# Fitting a two-helix minibinder to a Rhodococcus C40 peptidase

A tryptophan set in a loop is the landmark of this site on a C40 family peptidase from Rhodococcus. The binder presented to it has 65 residues and two helices. All structures and binding outcomes here are computational estimates, and none has been measured.

Target: MSLLQPTIAPLHIAPPDQVPAVPFESPAPVVSQFNADPIEQAPLPLTAPTHGQQALAAAESKLGAPYVWGETGPDSFDCSGLAQWAYMQAGVSIPRTTYDQAVGGVPVSEQDLEPGDLVLFYGGEHVGLYAGNGEVVHAPTSGQSVKRAPLDSMPFYRARRY

Starting binder: MSLRELGQRIQRDFFEFMHDYWWNRRSGRSSSSSSSSSEIDALYEELRRIHFRFMDDMRRLLEQQ

In silico complex, binder last:
Amino acid sequence: MSLLQPTIAPLHIAPPDQVPAVPFESPAPVVSQFNADPIEQAPLPLTAPTHGQQALAAAESKLGAPYVWGETGPDSFDCSGLAQWAYMQAGVSIPRTTYDQAVGGVPVSEQDLEPGDLVLFYGGEHVGLYAGNGEVVHAPTSGQSVKRAPLDSMPFYRARRY
Amino acid sequence: MSLRELGQRIQRDFFEFMHDYWWNRRSGRSSSSSSSSSEIDALYEELRRIHFRFMDDMRRLLEQQ
């Protein structure tokens, strides 16, 4: 095993990942203007946040909390403990460990990530919550605190939506 | 040293090892199609799985205190 790290670019080595050809352009951009009935353009007058949005907000309320292995909050967390605690604030129970978190909920492709989705890294050794805009919120490792990080700063494994 | 302190140290050191492994795999000193590179990747995956099980067992012991 070698520890050489001369240069590194933001790399996503999950080659299978780029394959999903699930495009979507929905139908046309329609339309413009004012024929967009406001109700049609805003089909959700009820603005209830999703469980993922609630969990992400909870995780974001803990930015700066220290990483402590084995902890599940409310004052310190390991990576899966933060995810579990965050979802508990949304009323959703998820498993304690990253590997169990990696098989619950429903699978989500990297292109379809939405706020609050769990993103598993390093083959399932690490987890964060997707925060939109190519970022995740996670409890990284001992000596650090809950923080945001680029999604592509760690090797993507899979994503799950609870 | 308490069980939690031991777990913290093992977790931190393994996380740093995983990150270094990831960078070396990407940076490769030679072509990444080498067959010994493939064997090392398989050993890495087995080590990762064993590490997870060990840490999960340690966490469960911590919770039994």
């Amino acid at each position: 095993m070698s520890l050489l790290q001369p240069t590194i670019a933001p790399l996503h080595i999950a080659p299978p990942d780029q394959v999903p050809a699930v495009p979507f352009e929905s139908p046309a951009p329609v339309v413009s203007q004012f024929n967009a009935d406001p109700i049609e353009q805003a089909p959700l007058p009820l603005t209830a946040p999703t469980h993922g949005q609630q969990a992400l907000a909870a995780a974001e309320s803990k930015l700066g909390a220290p990483y402590v292995w084995g902890e599940t909050g409310p004052d310190s967390f390991d990576c899966s403990g933060l995810a579990q605690w965050a979802y508990m604030q949304a009323g959703v129970s998820i498993p304690r460990t990253t590997y169990d978190q990696a098989v619950g909920g429903v699978p989500v492709s990297e292109q379809d990530l939405e706020p609050g989705d769990l993103v598993l890294f390093y083959g399932g050794e690490h987890v964060g919550l997707y925060a939109g805009n190519g970022e995740v919120v996670h409890a990284p490792t001992s000596g650090q605190s809950v923080k945001r990080a680029p999604l592509d700063s760690m090797p993507f494994y899979r994503a799950r939506r609870y | 040293m308490s069980l939690r302190e031991l777990g913290q140290r093992i977790q931190r050191d393994f996380f740093e090892f995983m990150h270094d492994y990831w960078w070396n795999r990407r940076s490769g000193r030679s072509s990444s199609s080498s067959s010994s590179s493939s064997e090392i990747d398989a050993l890495y995956e087995e080590l990762r799985r064993i590490h997870f099980r060990f840490m999960d067992d340690m966490r469960r012991l911590l919770e039994q205190q």

Initially, binder helix 1 runs from target W69 and E71 past S142 to Y122 and P155, while helix 2 meets target Y99, E125 and W69. Substitutions, chosen by a script, are always in the binder. Each variant is compared with the working design, the best so far, and its substitutions are discarded unless it ranks higher.

## 1. L3A+L62F

Both binder leucines only graze target W69. With L3A+L62F, the binder likely ranks far below the working design. No reliable pose emerges, and such marginal contacts do little to explain why.

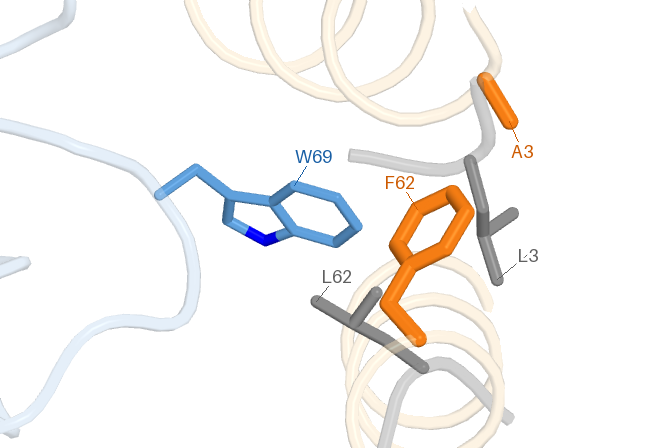
L3A and L62F near target W69, with old side chains gray, new ones orange and target residues blue. These views use one predicted model apiece and draw its polar contacts as dashes; the text counts only contacts that most of the models share.

## 2. R4L+F17I

Binder R4 forms a salt bridge with target E71 and a hydrogen bond to the W69 backbone; binder F17 has no steady partner. Binding is expected to fall sharply, and the complex cannot be modelled with confidence. Leucine's side chain can make neither polar interaction, a plausible cause, though F17I may contribute.

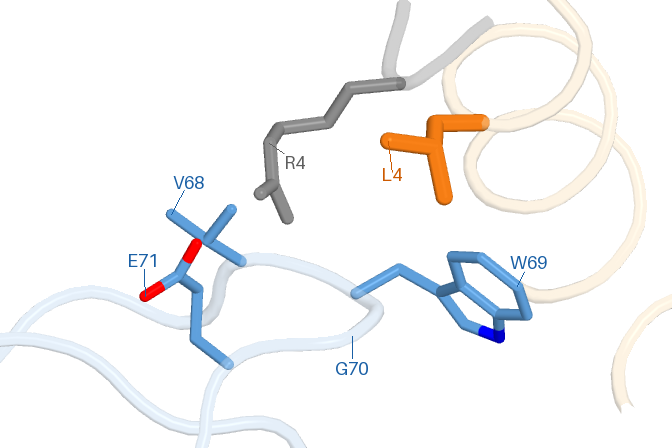
R4L beside target V68, W69 and E71.

## 3. Q8N+F15M

Binder Q8 lies against target V68 and W69 and hydrogen-bonds to S142 and the W69 backbone. Binder F15 rests on target Y122, H126 and T141. The predicted affinity exceeds that of the working design, and both substitutions are carried forward.

The binder shifts. N8 keeps the backbone bond and touches target S142, M15 retains target Y122 and H126, and binder Q11 loses its hydrogen bonds. A shorter amide and a flexible methionine may seat the helix better, but their effects cannot be separated.

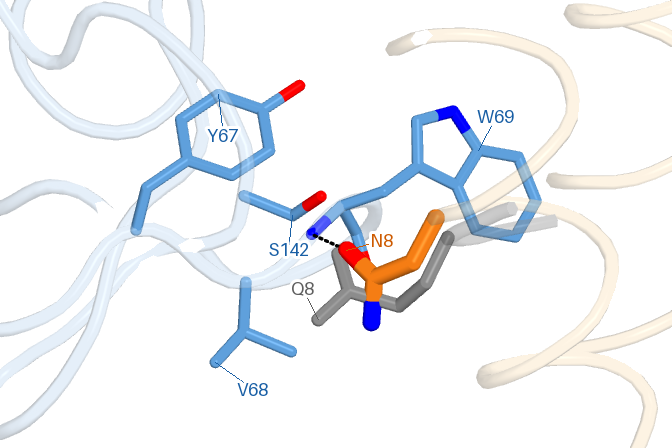
Q8N among target V68, W69 and S142.

## 4. R4E+Q11M+R12Y

Binder R4 pairs with target E71, Q11 leans on target W69, and R12 hydrogen-bonds to the target's S142 backbone. This variant likely ranks far below the working design, and its placement is uncertain. Replacing both arginines, one with an acid that would face target E71, may undo the helix's polar attachments.

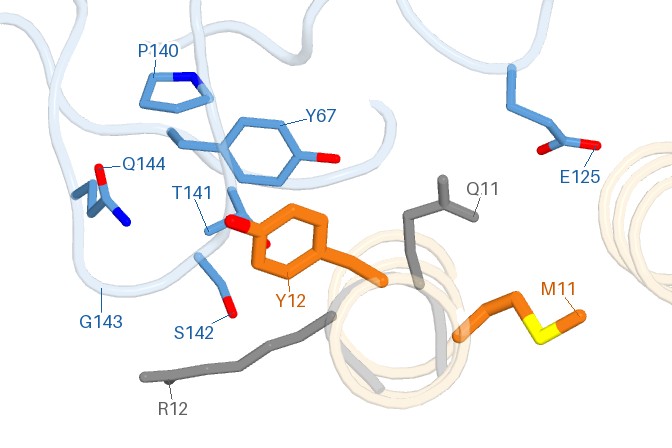
Q11M and R12Y, overlaid on the earlier pose, near target Y67, T141 and S142.

## 5. M18W+H19V

Binder M18 contacts target Y122 and E125, and binder H19 hydrogen-bonds to Y122. A large decrease in binding is expected. W18 touches only target E125, V19 meets Y122 without the bond, and binder M15 loses target Y122 and H126. Added bulk and a missing polar group probably spoil the fit around this tyrosine.

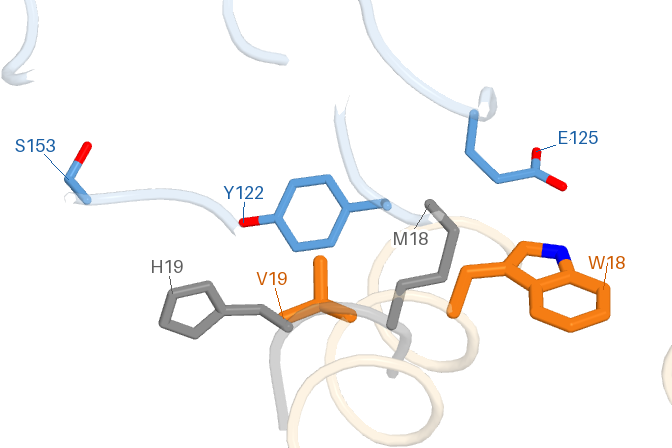
M18W and H19V beside target Y122 and E125.

## 6. L3K+R12N+D56E

Binder L3 and D56 brush target W69 and T97 respectively, while R12 bonds to the target's S142 backbone. The predicted affinity trails the working design's by a wide margin, with no dependable pose. Asparagine may be too short to replace arginine, though the other substitutions cloud that inference.

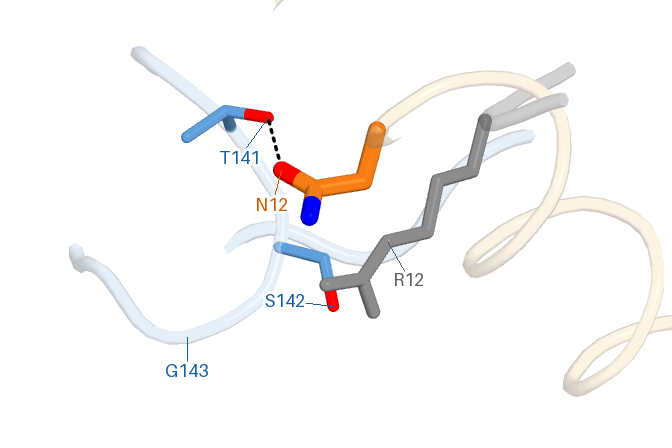
R12N near target T141, S142 and G143.

## 7. R4L+M18L+R48H

Binder R4 holds target E71 and W69, M18 touches target Y122 and E125, and R48 hydrogen-bonds to the target's G123 backbone. With these substitutions, the binder likely ranks far below the working design.

In a shifted pose, L18 keeps methionine's partners and H48 finds hydrogen bonds to target Y99 and E125, but L4 retains only target V68. The new bonds apparently cannot offset the loss of the arginines' interactions.

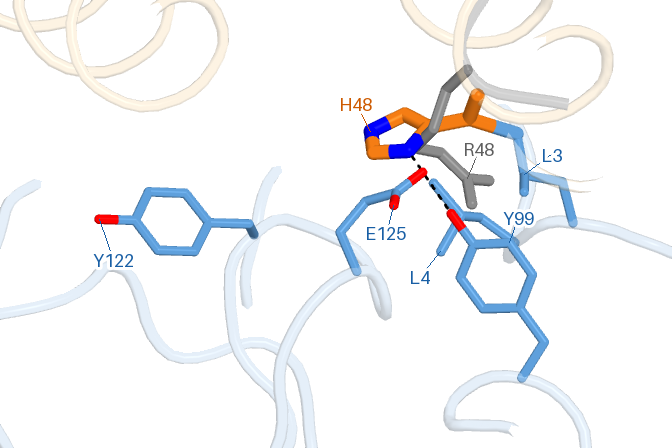
R48H near target Y99 and E125, with the old binder overlaid on the new pose.

## 8. M15F+R48D+R59M

Binder M15 lies on target Y122 and H126, R48 on target G123 and E125, and R59 on target W69 and the like-charged R96. Binding is expected to drop steeply, and no trustworthy pose is found. Aspartate near target E125 may create a repulsion while relief of the one at R96 brings too little benefit.

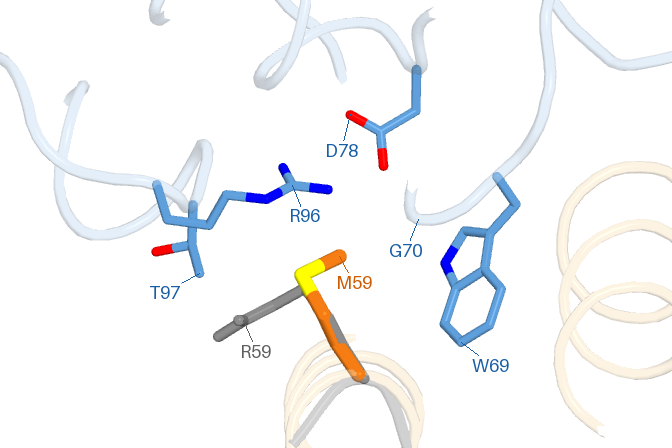
R59M, overlaid on the earlier pose, near target W69 and R96.

## 9. W22H+N24L+F52R

Binder W22 contacts target Y122 and P155, N24 has no lasting contact, and F52 rests on target T97 and Y99. The predicted affinity roughly equals that of the working design, which stays in place.

H22 keeps only target P155. R52 still lies on target Y99 and, along with binder R48, forms a salt bridge to target E125. Charge pairing may balance the reduced aromatic packing.

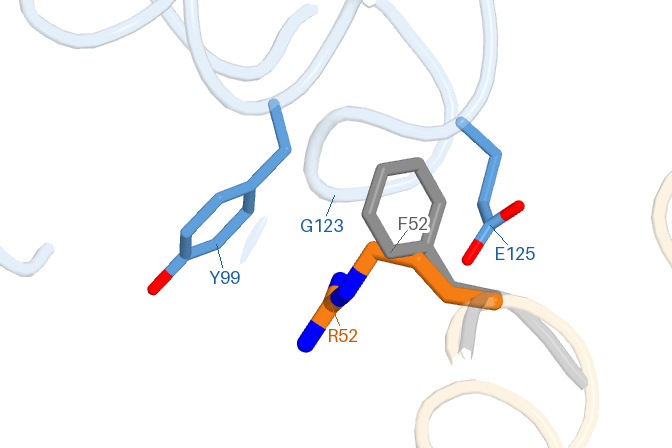
F52R beside target Y99 and E125, with the old binder overlaid on the new pose.

## 10. R12H+M55Q

Binder R12 reaches the target's S142 backbone, and M55 sits against target W69. With R12H+M55Q, the binder likely ranks far below the working design. The pose is unresolved, but either histidine's shorter reach or a polar amide against the tryptophan ring could be responsible.

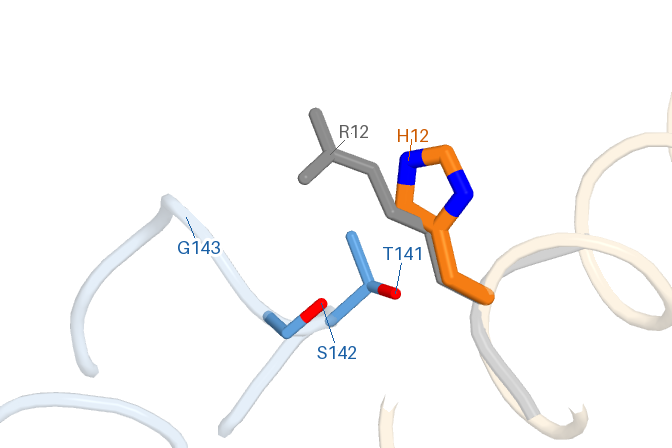
R12H, overlaid on the earlier pose, near target T141 and S142.

## 11. N8M+F52M

Binder N8 hydrogen-bonds to the target's W69 backbone, and F52 covers target T97 and Y99. Binding is expected to decrease relative to the working design.

The binder moves, with M8 touching target V68, W69 and S142, and M52 reaching target Y99, G124 and E125. Methionine cannot reproduce the amide's backbone bond, which may outweigh the wider packing.

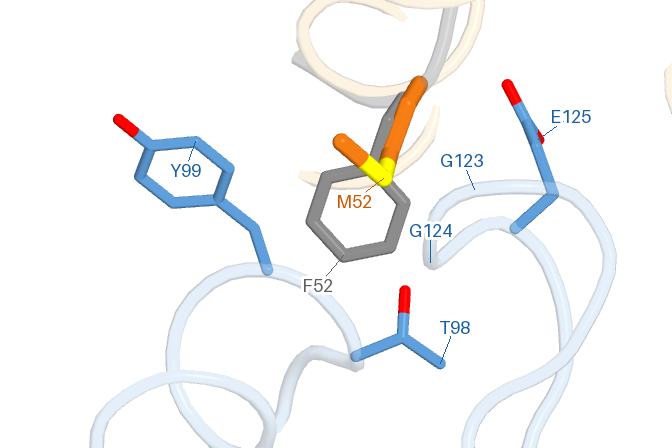
F52M near target Y99, G124 and E125, with the old binder overlaid on the new pose.

## 12. N8E+W22Y+R59E

Binder N8 bonds to the target's W69 backbone, W22 meets target Y122 and P155, and R59 lies by target W69 and R96. The predicted affinity falls far short of the working design's.

In the altered pose, E8 lacks the backbone bond, Y22 trades target P155 for G123, and E59 touches W69 without pairing with target R96. The charge reversal thus yields no salt bridge to compensate for the likely cost at position 8.

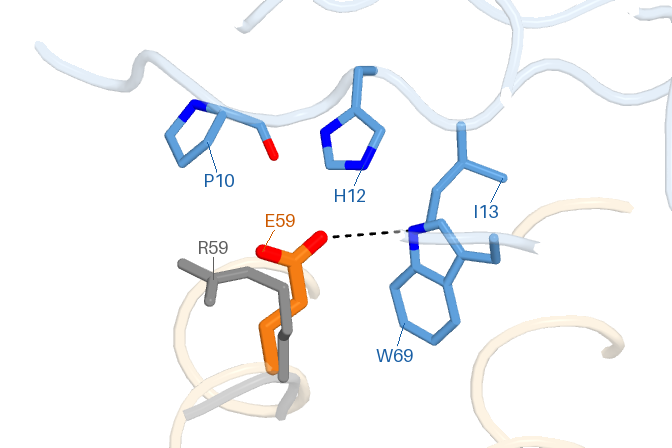
R59E near target W69, with the old binder overlaid on the new pose.

## 13. H19F+F52S

Binder H19 hydrogen-bonds to target Y122, and F52 lies over target T97 and Y99. With H19F+F52S, the binder likely ranks far below the working design. F19 touches the tyrosine but cannot form the bond, and S52 scarcely reaches target Y99. Both losses plausibly matter, as may binder R4's release of the target's W69 backbone.

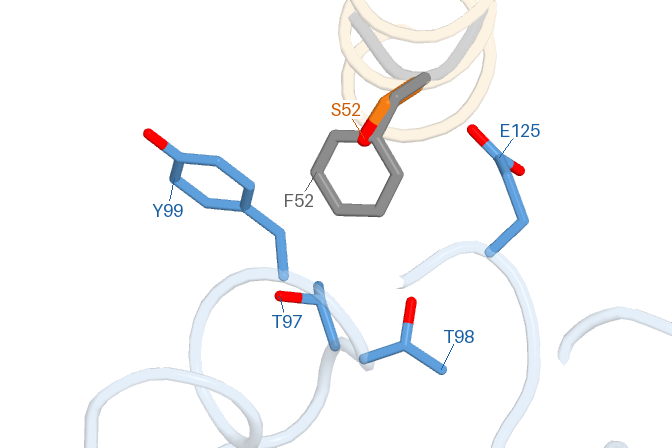
F52S near target T97, Y99 and E125.

## 14. R4E+Q11M+Y44F

Binder R4 engages target V68, W69 and E71, Q11 touches W69, and Y44 has no steady partner. Binding is expected to weaken greatly.

M11 preserves the tryptophan contact and F44 remains unengaged. E4, however, loses the backbone bond and puts negative charge beside target E71. Repulsion in place of a salt bridge is the likeliest explanation.

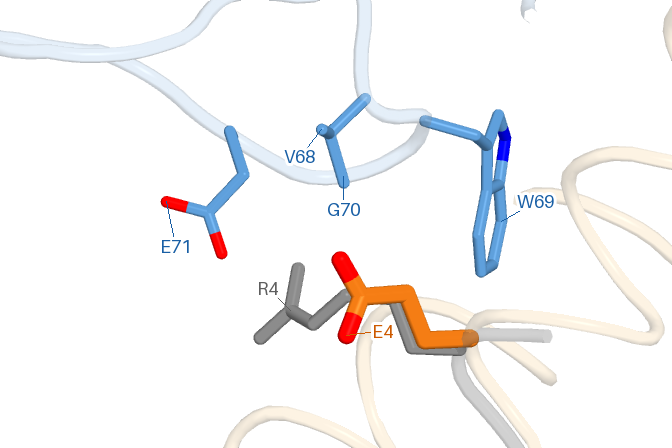
R4E beside target V68, W69 and E71.

## 15. N8Q+R12K+W22Y

Binder N8 and R12 bond to the backbones of target W69 and S142 respectively, and W22 rests on target Y122 and P155. The predicted affinity trails that of the working design.

Q8 keeps its bond and Y22 adds one to target G123, but K12 hardly reaches S142. As the helix shifts, binder M18 leaves target Y122 and E125. Even these conservative changes appear to disturb its seating.

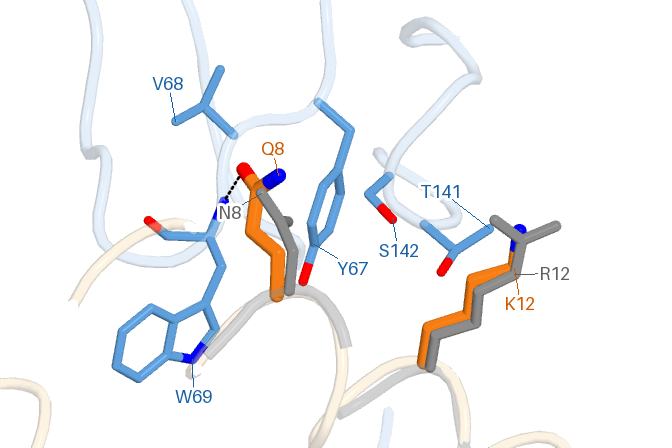
N8Q and R12K near target W69 and S142, with the old binder overlaid on the new pose.

## 16. S27A+S32A+S35R

These binder serines lie in and around the connection between the helices, and none steadily contacts the target. With all three replaced, the binder likely ranks above the working design, and the substitutions are carried forward.

The new residues also make no steady contact, yet binder W22 gains target S153 and M154. Alanine and arginine favor helices more than serine does, so the benefit may come indirectly from a firmer scaffold.

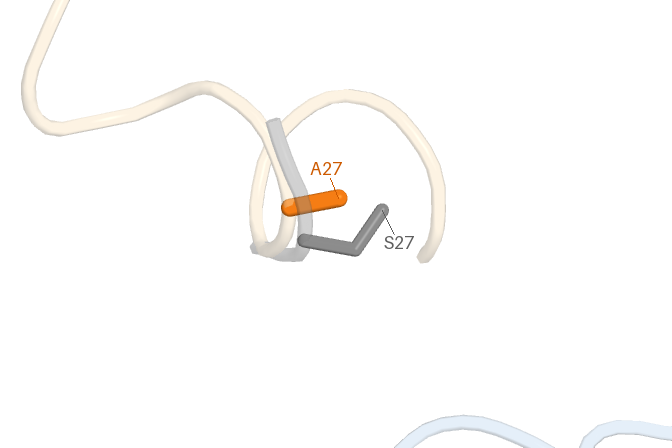
S27A, with the old binder overlaid on the new pose and no target residue close enough to draw.

## 17. R12L+E16V

Binder R12 now rests against target S142, while E16 has no regular partner. Binding is expected to decline markedly. L12 contacts target T141 instead, and binder R4 loses its hydrogen bond to target W69. Leucine may suit this polar loop poorly, and valine may weaken the helix.

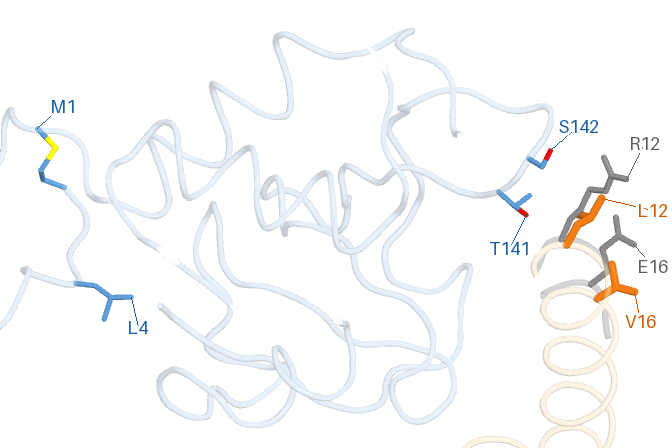
R12L and E16V near target T141 and S142.

## 18. G7S+D20Q

Binder G7 barely meets target W69, and D20 makes no consistent contact. The predicted affinity is far below the working design's. S7 presses on the tryptophan, the binder shifts, and its W22 loses target S153 and M154. Even a small side chain may crowd this spot, although G7S is not tested alone.

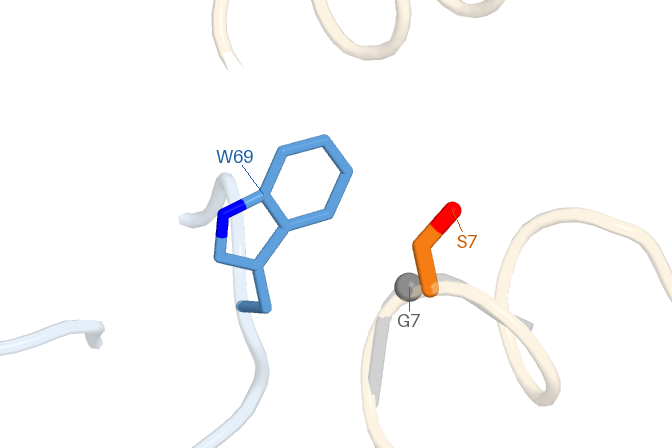
G7S beside target W69, with the old binder overlaid on the new pose.

## 19. H19W+R59N

Binder H19 hydrogen-bonds to target Y122, and R59 lies against target W69 and R96. With H19W+R59N, the binder likely ranks far below the working design, and no credible pose results. Tryptophan may be too bulky to reproduce histidine's bond, and asparagine too short to cover W69.

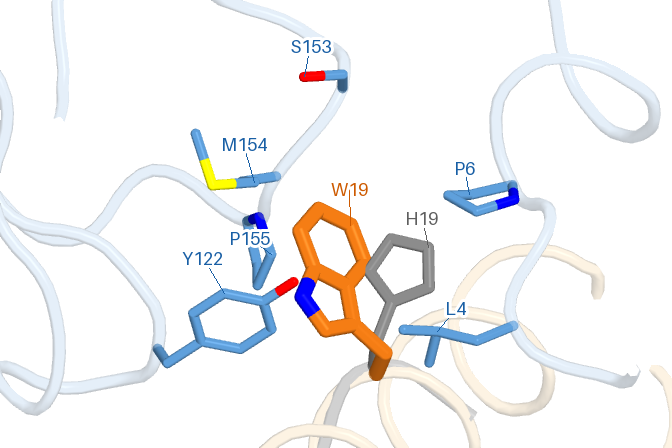
H19W, overlaid on the earlier pose, near target Y122, M154 and P155.

## What the target favors

The best design is variant 16, which carries Q8N+F15M+S27A+S32A+S35R. It is predicted to bind far better than the starting binder, through a confidently modelled interface.

Final binder: MSLRELGNRIQRDFMEFMHDYWWNRRAGRSSASSRSSSEIDALYEELRRIHFRFMDDMRRLLEQQ

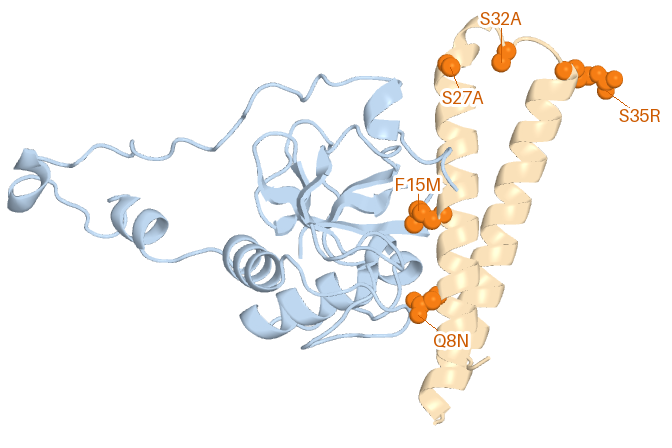
The final complex, with the target pale blue, the binder pale orange and side chains that differ from the start as orange spheres.

Because substitutions come in groups, preferences at single positions remain inferences. Around target W69, the predictions favor packing by binder Q11, M55, M58, R59 and L62, with glycine leaving room at position 7. They favor arginine at position 4 to pair with target E71, a short amide at 8 to bond with the W69 backbone, and arginine at 12 beside target S142.

Around target Y122, they favor flexible methionines at binder positions 15 and 18 and a hydrogen-bonding histidine at 19, with binder W22 extending onto target S153, M154 and P155. On helix 2, binder R48 and H51 supply hydrogen bonds to target G123 and E125, and position 52 suits a large side chain over target Y99, either phenylalanine or possibly arginine. Helix-forming residues near the connecting loop also appear helpful.

The predictions disfavor acids facing target E71 or E125, extra bulk beside target Y122, and hydrophobic replacements that sacrifice the polar interactions of binder R4, N8 or H19.